The starting design is a 73-residue helical minibinder that rests mainly through its second and fourth helices on a largely helical surface of a bacterial pathogenicity island protein.

Target sequence: MQKNVIDRKAYQQSKVSEYELLTKYNPKYINSKIKTAQTHIAEMYHMNTSITTCDDILGVVSISYPVDKLVIWITDTKNNLQRFKDDSTINLDNLKQVLTTYTQDEQQQVVRYMQSHGRIKPHELIERLQVDLYNINHNKPLTQADKPQYAMVV

Starting binder: QSEAEEIRDAGLSPKHRHMAFVLYMNFGPRAPEILAQDPDLSPETRRRMRRLMRVYAREMLGPDADLDIYDDN

Folding the sequences together gives this model.
């Protein structure tokens, strides 16, 4: 899955990258990222409350975290999380739209690919998905747009 | 709460823990590269922040993910 870093922008060739596919278009990754951010936000509310008790012996020493700075960090994190949720909705809607042109068996193969973090990879199908997601983002026809099928989206 | 929570808390100020979180969430696999270029961080602080990013990546990419970019190699 991972290999030595190559600037992927230099290799964009009319398809979304596999990294984008497994992150921006993967509900499992998206949900995990949201959960991690929510946990971090919850932990931030607790950072402020234990600081002043450490100074009982020496008098007033150290507030490690000014409250106003912590509020700014919490607010920024919440705003960034909301933006990520909004972007993820757009990306998953595009995935759903593409998958309506895939058979149910093909949709199941995509689901297994996503849930395995790319380890179970039907190479030709995933290549088609990478191209189709690029095309929908650039208002181009899907590879099998003349045969739409209604799809169940995971 | 497990090994992941202990790693997140070990040796990092709340500022640096938040910075590591922000860098990872915004930049994913590019975060270690950006971290390495920050002139204000000690090498030990960078190492601890990279280990925390590894924890986030494992949680998000699953237990069998290749996380070599978050190691000190």
């Amino acid at each position: 899955m991972q290999k030595n870093v190559i600037d992927r922008k230099a290799y964009q060739q009319s398809k979304v990258s596999e990294y984008e596919l497994l992150t921006k278009y993967n509900p499992k990754y998206i949900n995990s990222k949201i959960k991690t951010a929510q946990t971090h936000i919850a932990e931030m509310y607790h950072m402020n409350t234990s600081i002043t008790t450490c100074d009982d012996i020496l008098g007033v020493v150290s507030i490690s975290y000014p409250v106003d700075k912590l509020v700014i960090w919490i607010t920024d994190t919440k705003n960034n999380l909301q933006r990520f949720k909004d972007d993820s909705t757009i990306n998953l809607d595009n995935l759903k739209q593409v998958l309506t042109t895939y058979t149910q068996d093909e949709q199941q193969q995509v689901v297994r690919y996503m849930q395995s973090h790319g380890r179970i990879k039907p190479h030709e199908l995933i290549e088609r998905l990478q191209v189709d997601l690029y095309n929908i983002n650039h208002n181009k026809p899907l590879t099998q747009a003349d045969k739409p099928q209604y799809a169940m989206v995971v | 709460q497990s090994e992941a929570e202990e790693i997140r808390d070990a040796g990092l100020s709340p500022k640096h823990r938040h910075m590591a979180f922000v860098l990872y969430m915004n930049f994913g696999p590019r975060a270690p590269e950006i971290l390495a270029q920050d002139p204000d961080l000690s090498p030990e602080t960078r190492r601890r922040m990279r280990r925390l990013m590894r924890v986030y990546a494992r949680e998000m990419l699953g237990p069998d993910a290749d996380l070599d970019i978050y190691d000190d190699n």

Along binder helix 2, Pro14 meets target Met47 and Lys15 lies against target Trp73. His18 hydrogen-bonds to target His40, and Phe21 and Met25 both rest on target Ala37. From helix 4, Tyr56, Met60 and Leu61 cover the target between Tyr29 and Thr36. Binder Arg8, in helix 1, forms a salt bridge with target Glu43, and the binder's loop residue Asp64 touches target Arg119.

All structures and effects on binding described here come from computation, not experiment. Each variant is made from, and compared with, the best design so far, called the reference. Swaps always refer to binder residues.

Problem: Choose one label for E59T with A65E: beneficial, detrimental, or neutral.

Solution: Strongly detrimental, by prediction. Binder Glu59, in helix 4, only grazes target Ser32, and Ala65, in a loop, has no lasting contact, yet the variant cannot be placed reliably on the target. The contacts do not explain this, and neither swap can be singled out. The starting design remains the reference.

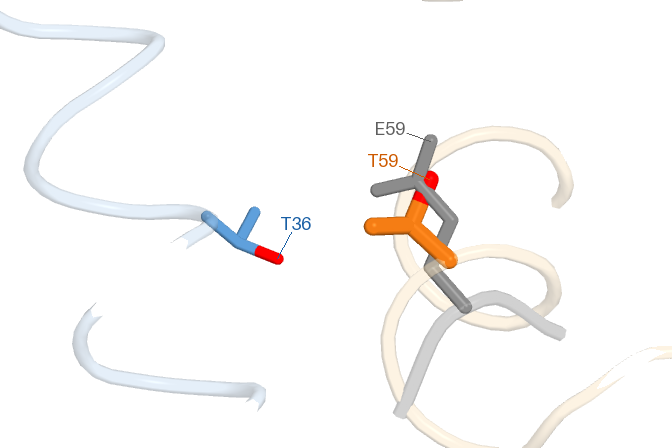
E59T is shown near target Thr36, with the old side chain gray, the new one orange and the target's residues blue. Dashes in these pictures mark polar contacts in a single prediction; the text follows the consensus of the predictions, so the two can differ.

Problem: Does H18M confer improved recognition of the target?

Solution: No, predicted recognition worsens sharply. Binder His18 hydrogen-bonds to target His40 while nestling against that residue, Met44 and Trp73. With methionine, no dependable binding mode emerges. A flexible, nonpolar chain might suit the greasy neighbours, but it probably cannot replace a compact ring that also makes a polar contact.

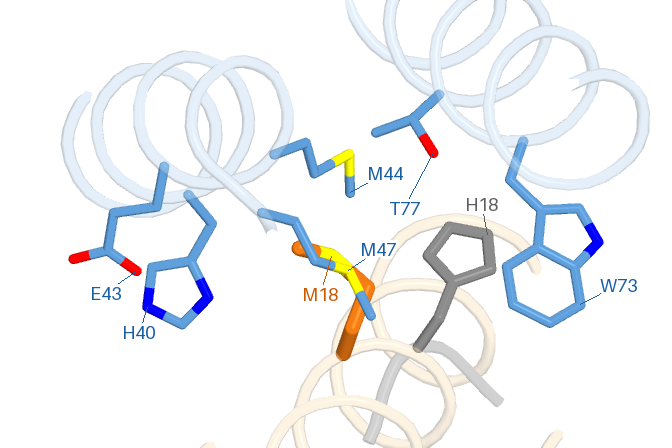
H18M is shown among target His40, Glu43, Met44, Met47, Trp73 and Thr77.

Problem: Is the pair M19G and M60L harmful or helpful?

Solution: Helpful, the model suggests. Binder position 19, in helix 2, makes no persistent contact before or after. Leu60 touches the same target residues as Met60 (Tyr29, Ser32, Lys33 and Thr36), while binder Phe21 loses contact with Thr36. Branched leucine may fit this patch better, although this variant alone cannot divide the credit. Both swaps enter the reference.

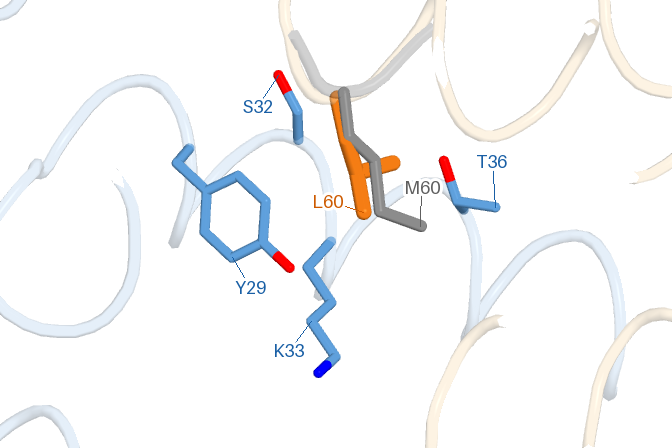
M60L is shown with target Tyr29, Ser32, Lys33 and Thr36.

Problem: Judge the L60M variant: does binding to the target drop?

Solution: Yes, predicted binding drops. Methionine still reaches target Tyr29, Lys33 and Thr36, but lets go of Ser32. Because binder Gly19 stays in place, this reversal isolates position 60 and shows that leucine itself contributes. Having fewer rotatable bonds, it plausibly gives up less freedom on settling against the target. Leu60 stays.

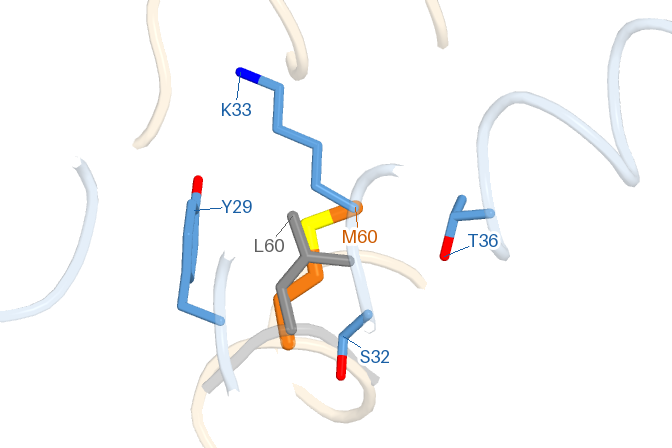
L60M is shown against target Tyr29, Ser32, Lys33 and Thr36.

Problem: Which label fits L60S with G62Q: beneficial, detrimental, or neutral?

Solution: Detrimental, as computed. Small, polar Ser60 keeps only target Tyr29 from leucine's patch. In the adjoining loop, Gly62 brushes target His117, whereas Gln62 brushes target Lys28. The binder shifts: its Phe21 regains target Thr36, its Met25 leaves that residue, and its Asp64 loses both packing and a salt bridge with target Arg119. Lost nonpolar bulk at position 60 is a likely cause, though G62Q may share the blame.

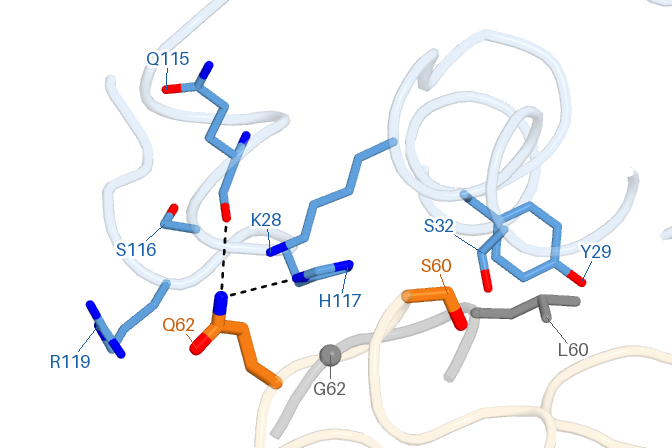
L60S and G62Q are shown with target Lys28, Tyr29, Ser32, His117 and Arg119.

Problem: Do L60F and L61Q together improve recognition of the target?

Solution: No, modelled recognition becomes far worse. In the reference, both leucines lie against target Tyr29, and the backbone of Leu61 hydrogen-bonds to target His117. The variant has no trustworthy placement. Phenylalanine may be too bulky, or glutamine too polar to cover the tyrosine ring, but the two effects cannot be separated.

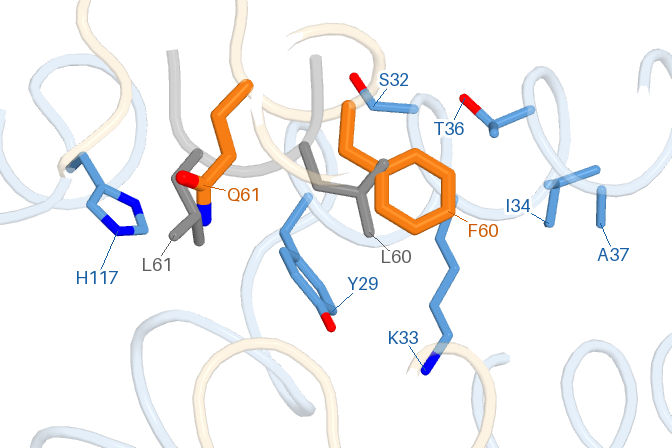
L60F and L61Q are shown near target Tyr29, Ser32, Lys33, Thr36 and His117.

Problem: Is K15E combined with H18N harmful or helpful?

Solution: Very harmful, according to the prediction. Binder Lys15 and His18 both lean on target Trp73 in the reference, and without them the model finds no convincing complex. Asparagine can form hydrogen bonds but lacks histidine's ring, while glutamate shortens the chain at position 15 and reverses its charge. Either change could be responsible.

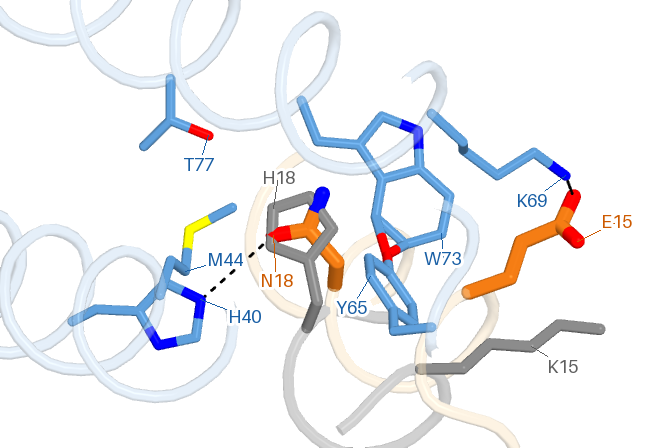
K15E and H18N are shown with target His40, Met44, Tyr65, Lys69, Trp73 and Thr77.

Problem: Judge the R17K variant: does binding to the target drop?

Solution: No, predicted binding climbs. Arg17, in binder helix 2, only skims target His40 and Met47, whereas Lys17 settles against Met47. The charge is unchanged, so shape is the likelier explanation: lysine's slim hydrocarbon stem may lie along methionine more easily without arginine's broad tip. Lys17 joins the reference.

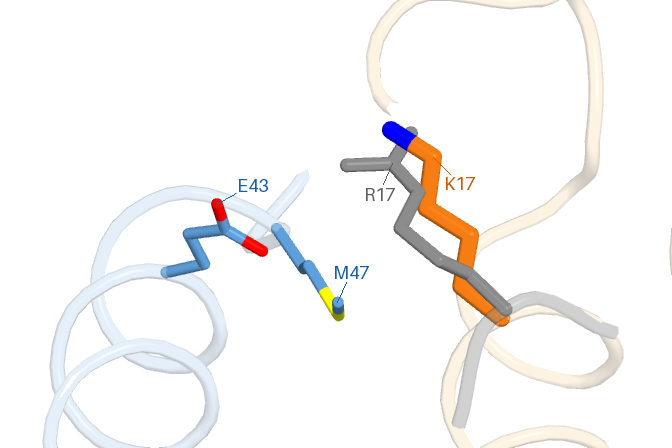
R17K is shown beside target Glu43 and Met47.

Problem: Choose one label for R8Q with F21L: beneficial, detrimental, or neutral.

Solution: Detrimental, by a wide computed margin. Binder Arg8 pairs with target Glu43, and Phe21 sits against target Ala37, His40 and Thr77. Neutral glutamine cannot form a salt bridge, and leucine has no flat aromatic face. Either loss could matter, and the variant's position is too uncertain to assign new contacts.

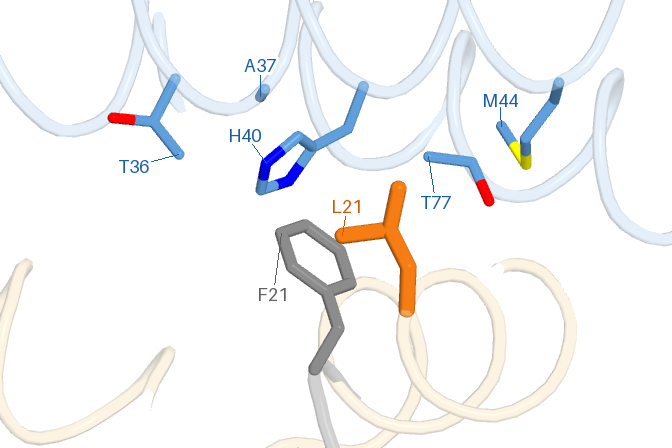
F21L is shown with target Thr36, Ala37, His40, Met44 and Thr77.

Problem: Does E59D confer improved recognition of the target?

Solution: No, recognition is predicted to worsen. In the current reference, binder Glu59 hydrogen-bonds to target Thr36. Aspartate, one carbon shorter, loses that bond and merely grazes target Ser32. The salt bridge from binder Arg8 to target Glu43 also disappears, so the cost may arise partly away from the swap.

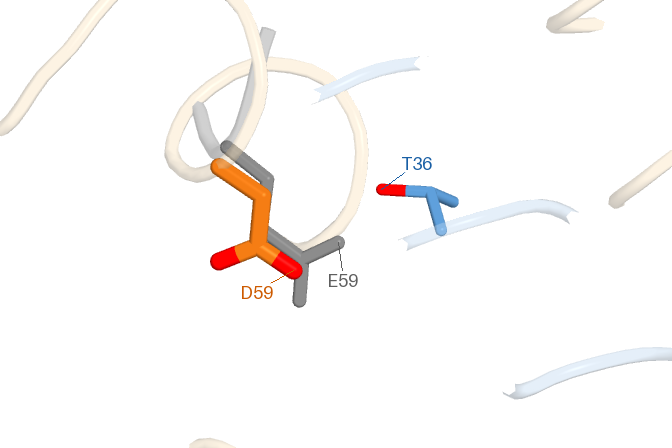
E59D is shown near target Thr36.

Problem: Is R8H harmful or helpful?

Solution: Markedly harmful, in the model. Binder His8 still touches target Glu43, but the salt bridge is gone. Histidine is shorter than arginine and mostly uncharged at neutral pH, which suggests that this site needs a positive charge with enough reach to meet the carboxylate. Arg8 stays.

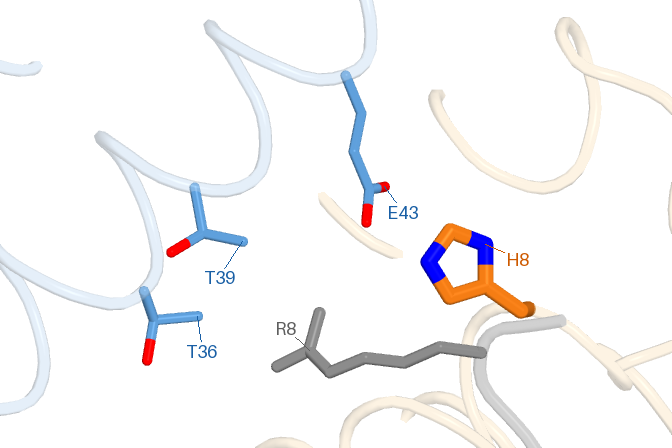
R8H is shown with target Thr36, Thr39 and Glu43.

Problem: Judge the E59Y variant: does binding to the target drop?

Solution: No, computed binding climbs. Tyr59 gives up glutamate's hydrogen bond to target Thr36 and has only glancing contact with it and Ser32. The gains appear in binder helix 1, where Glu3 now packs against and hydrogen-bonds to Thr36, and Ala4 meets target Glu43. Binder His18 loses its packing against target His40 but keeps the hydrogen bond. The benefit seems indirect, perhaps from freeing Thr36 for another partner. Tyr59 is carried forward.

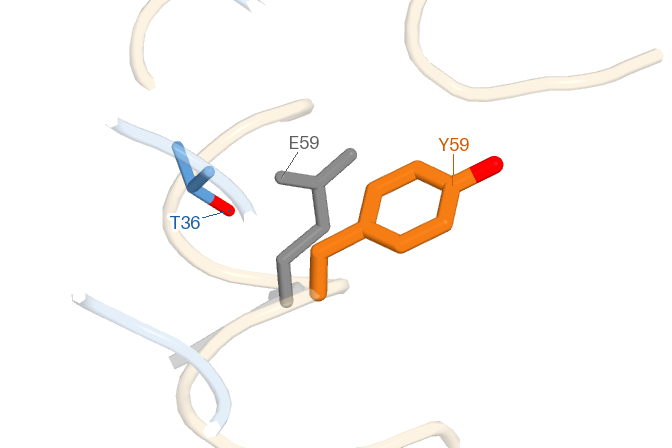
E59Y is shown beside target Thr36.

Problem: Which label fits H18Y: beneficial, detrimental, or neutral?

Solution: Severely detrimental, by prediction. Binder His18 bonds to target His40 while tucked against Met44 and Trp73, and the tyrosine variant finds no reliable fit. Tyrosine is aromatic and can hydrogen-bond, but it is larger and holds its polar group farther out. Together with H18M, this points to a need for histidine's particular size and bonding geometry.

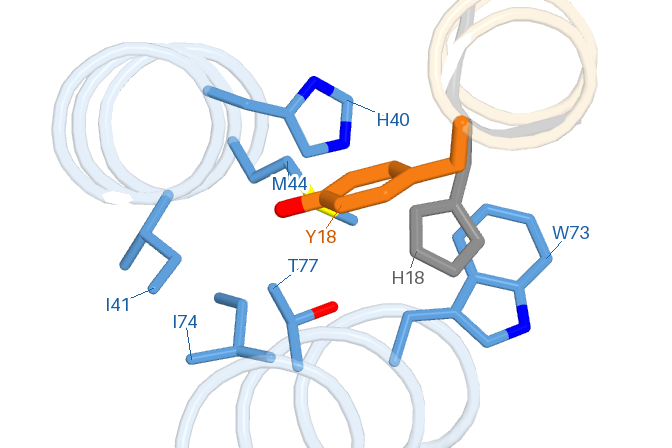
H18Y, laid onto the earlier design's pose, is shown among target His40, Ile41, Met44, Trp73, Ile74 and Thr77.

Problem: Does P14Y improve recognition of the target?

Solution: No, modelled recognition worsens. Pro14, in binder helix 2, touches target Met47 and Tyr65, while Tyr14 retains only Met47. Proline's compact ring presumably suits this spot better, so a larger side chain need not make more contact.

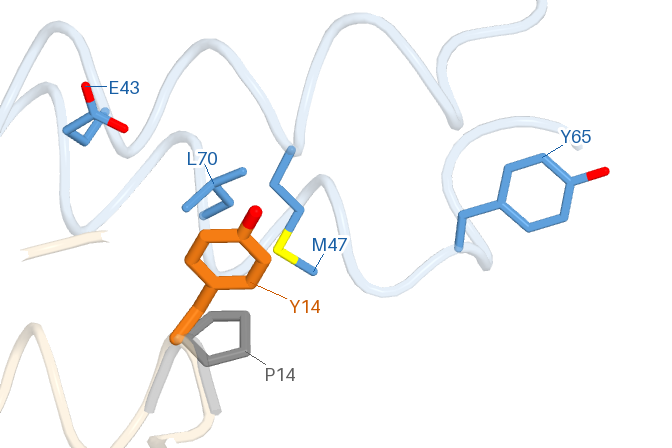
P14Y is shown with target Glu43, Met47, Tyr65 and Leu70.

Problem: Is F21L on its own harmful or helpful?

Solution: Very harmful, the computation indicates. Once the ring that lies against target Ala37, His40 and Thr77 is replaced, the binder has no well-defined seat, even with its Arg8 intact. Leucine is also hydrophobic, so phenylalanine's size and flat face probably matter. This swap could account for the earlier result with R8Q, whose own effect remains unknown.

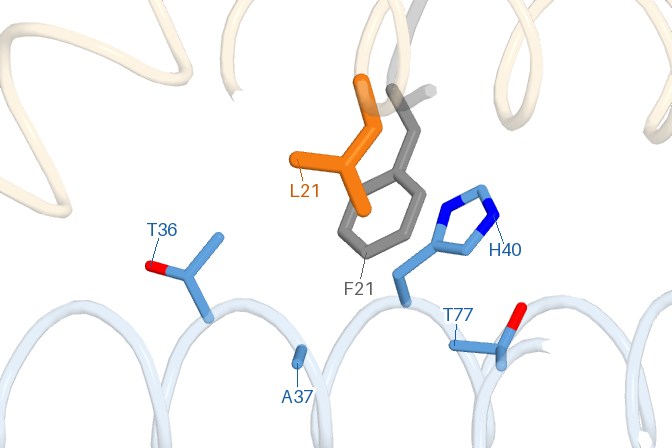
F21L, laid onto the earlier design's pose, is shown with target Thr36, Ala37, His40 and Thr77.

Problem: Judge the Y59R variant: does binding to the target drop?

Solution: Yes, it is expected to drop. Arg59 hydrogen-bonds to target Thr36, and packing returns between binder His18 and target His40 and between binder Phe21 and Thr36. However, binder Glu3 loses its hold on Thr36, and Ala4 parts from target Glu43. This roughly mirrors E59Y and supports the idea that the helix 1 contacts are worth more than a direct bond from position 59.

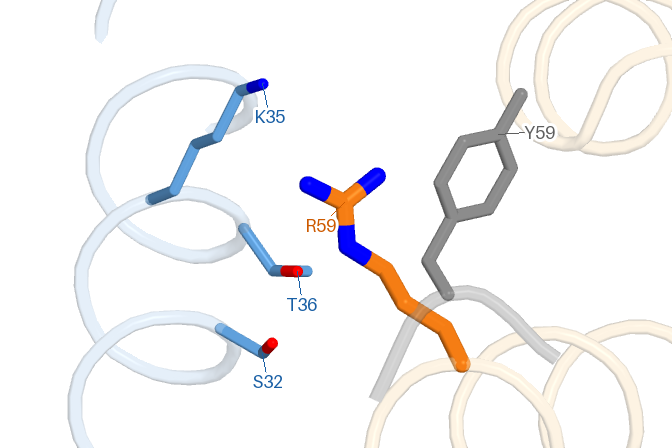
Y59R is shown near target Ser32, Lys35 and Thr36.

Problem: Choose one label for E3P: beneficial, detrimental, or neutral.

Solution: Detrimental, with a large predicted loss. Binder Glu3 lies against target Thr36 and hydrogen-bonds to it, whereas Pro3 makes only faint contact with target Thr39. Proline's side chain cannot supply that bond, and its constrained backbone may also alter the start of helix 1.

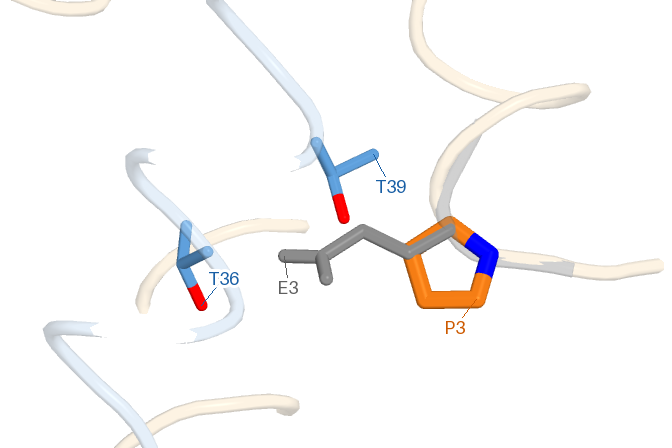
E3P is shown with target Thr36 and Thr39.

Problem: Does A4G confer improved recognition of the target?

Solution: No; predicted recognition is about the same. Binder Ala4 rests on target Glu43, while Gly4 scarcely reaches it or Thr39. The methyl group apparently adds little, which makes Glu3 the likelier source of the gain seen with Tyr59. The reference keeps Ala4.

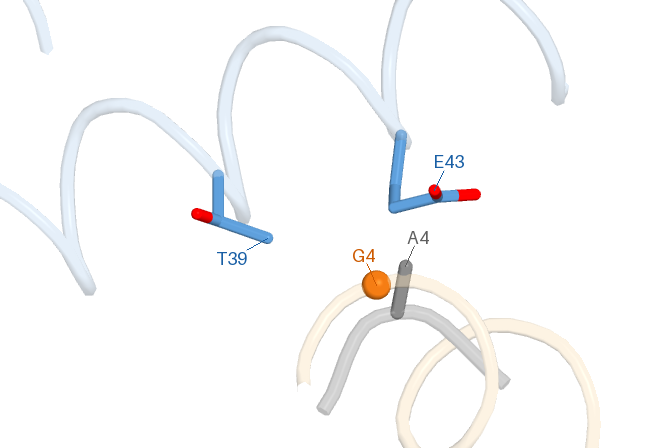
A4G is shown beside target Thr39 and Glu43.

The best design overall carries R17K, M19G, E59Y and M60L. It is predicted to bind far better than the starting design, and its interface is modelled with confidence.

Final binder: QSEAEEIRDAGLSPKHKHGAFVLYMNFGPRAPEILAQDPDLSPETRRRMRRLMRVYARYLLGPDADLDIYDDN

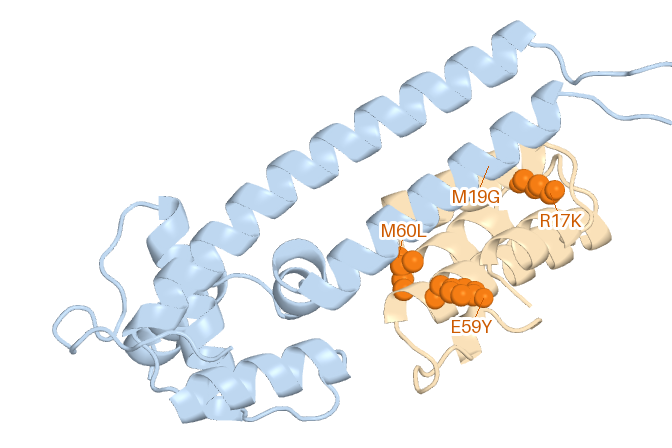
The final complex is shown with the target pale blue, the binder pale orange and the side chains that differ from the start as orange spheres.

For this target, the predictions favor a binder centred on two rings in helix 2. Histidine at position 18 bonds to target His40 beside Met44 and Trp73, and phenylalanine at 21 covers target Ala37, His40 and Thr77. Nearby, a compact proline at 14 and a lysine at 17 suit target Met47. In helix 4, leucine is the preferred residue at 60 for the patch from target Tyr29 to Thr36, with binder Leu61 alongside.

Helix 1 supplies the favored polar contacts: a long, positive arginine at 8 for target Glu43, and a glutamate at 3 for target Thr36. Tyrosine does best of the residues tried at 59, seemingly because it leaves Thr36 available to binder Glu3, while position 4 tolerates glycine as well as alanine. The predictions argue against replacing either central ring, removing the charge at 8, or putting proline at 3 or tyrosine at 14. They also caution against adding a hydrogen bond at 59 that displaces the contacts of helix 1.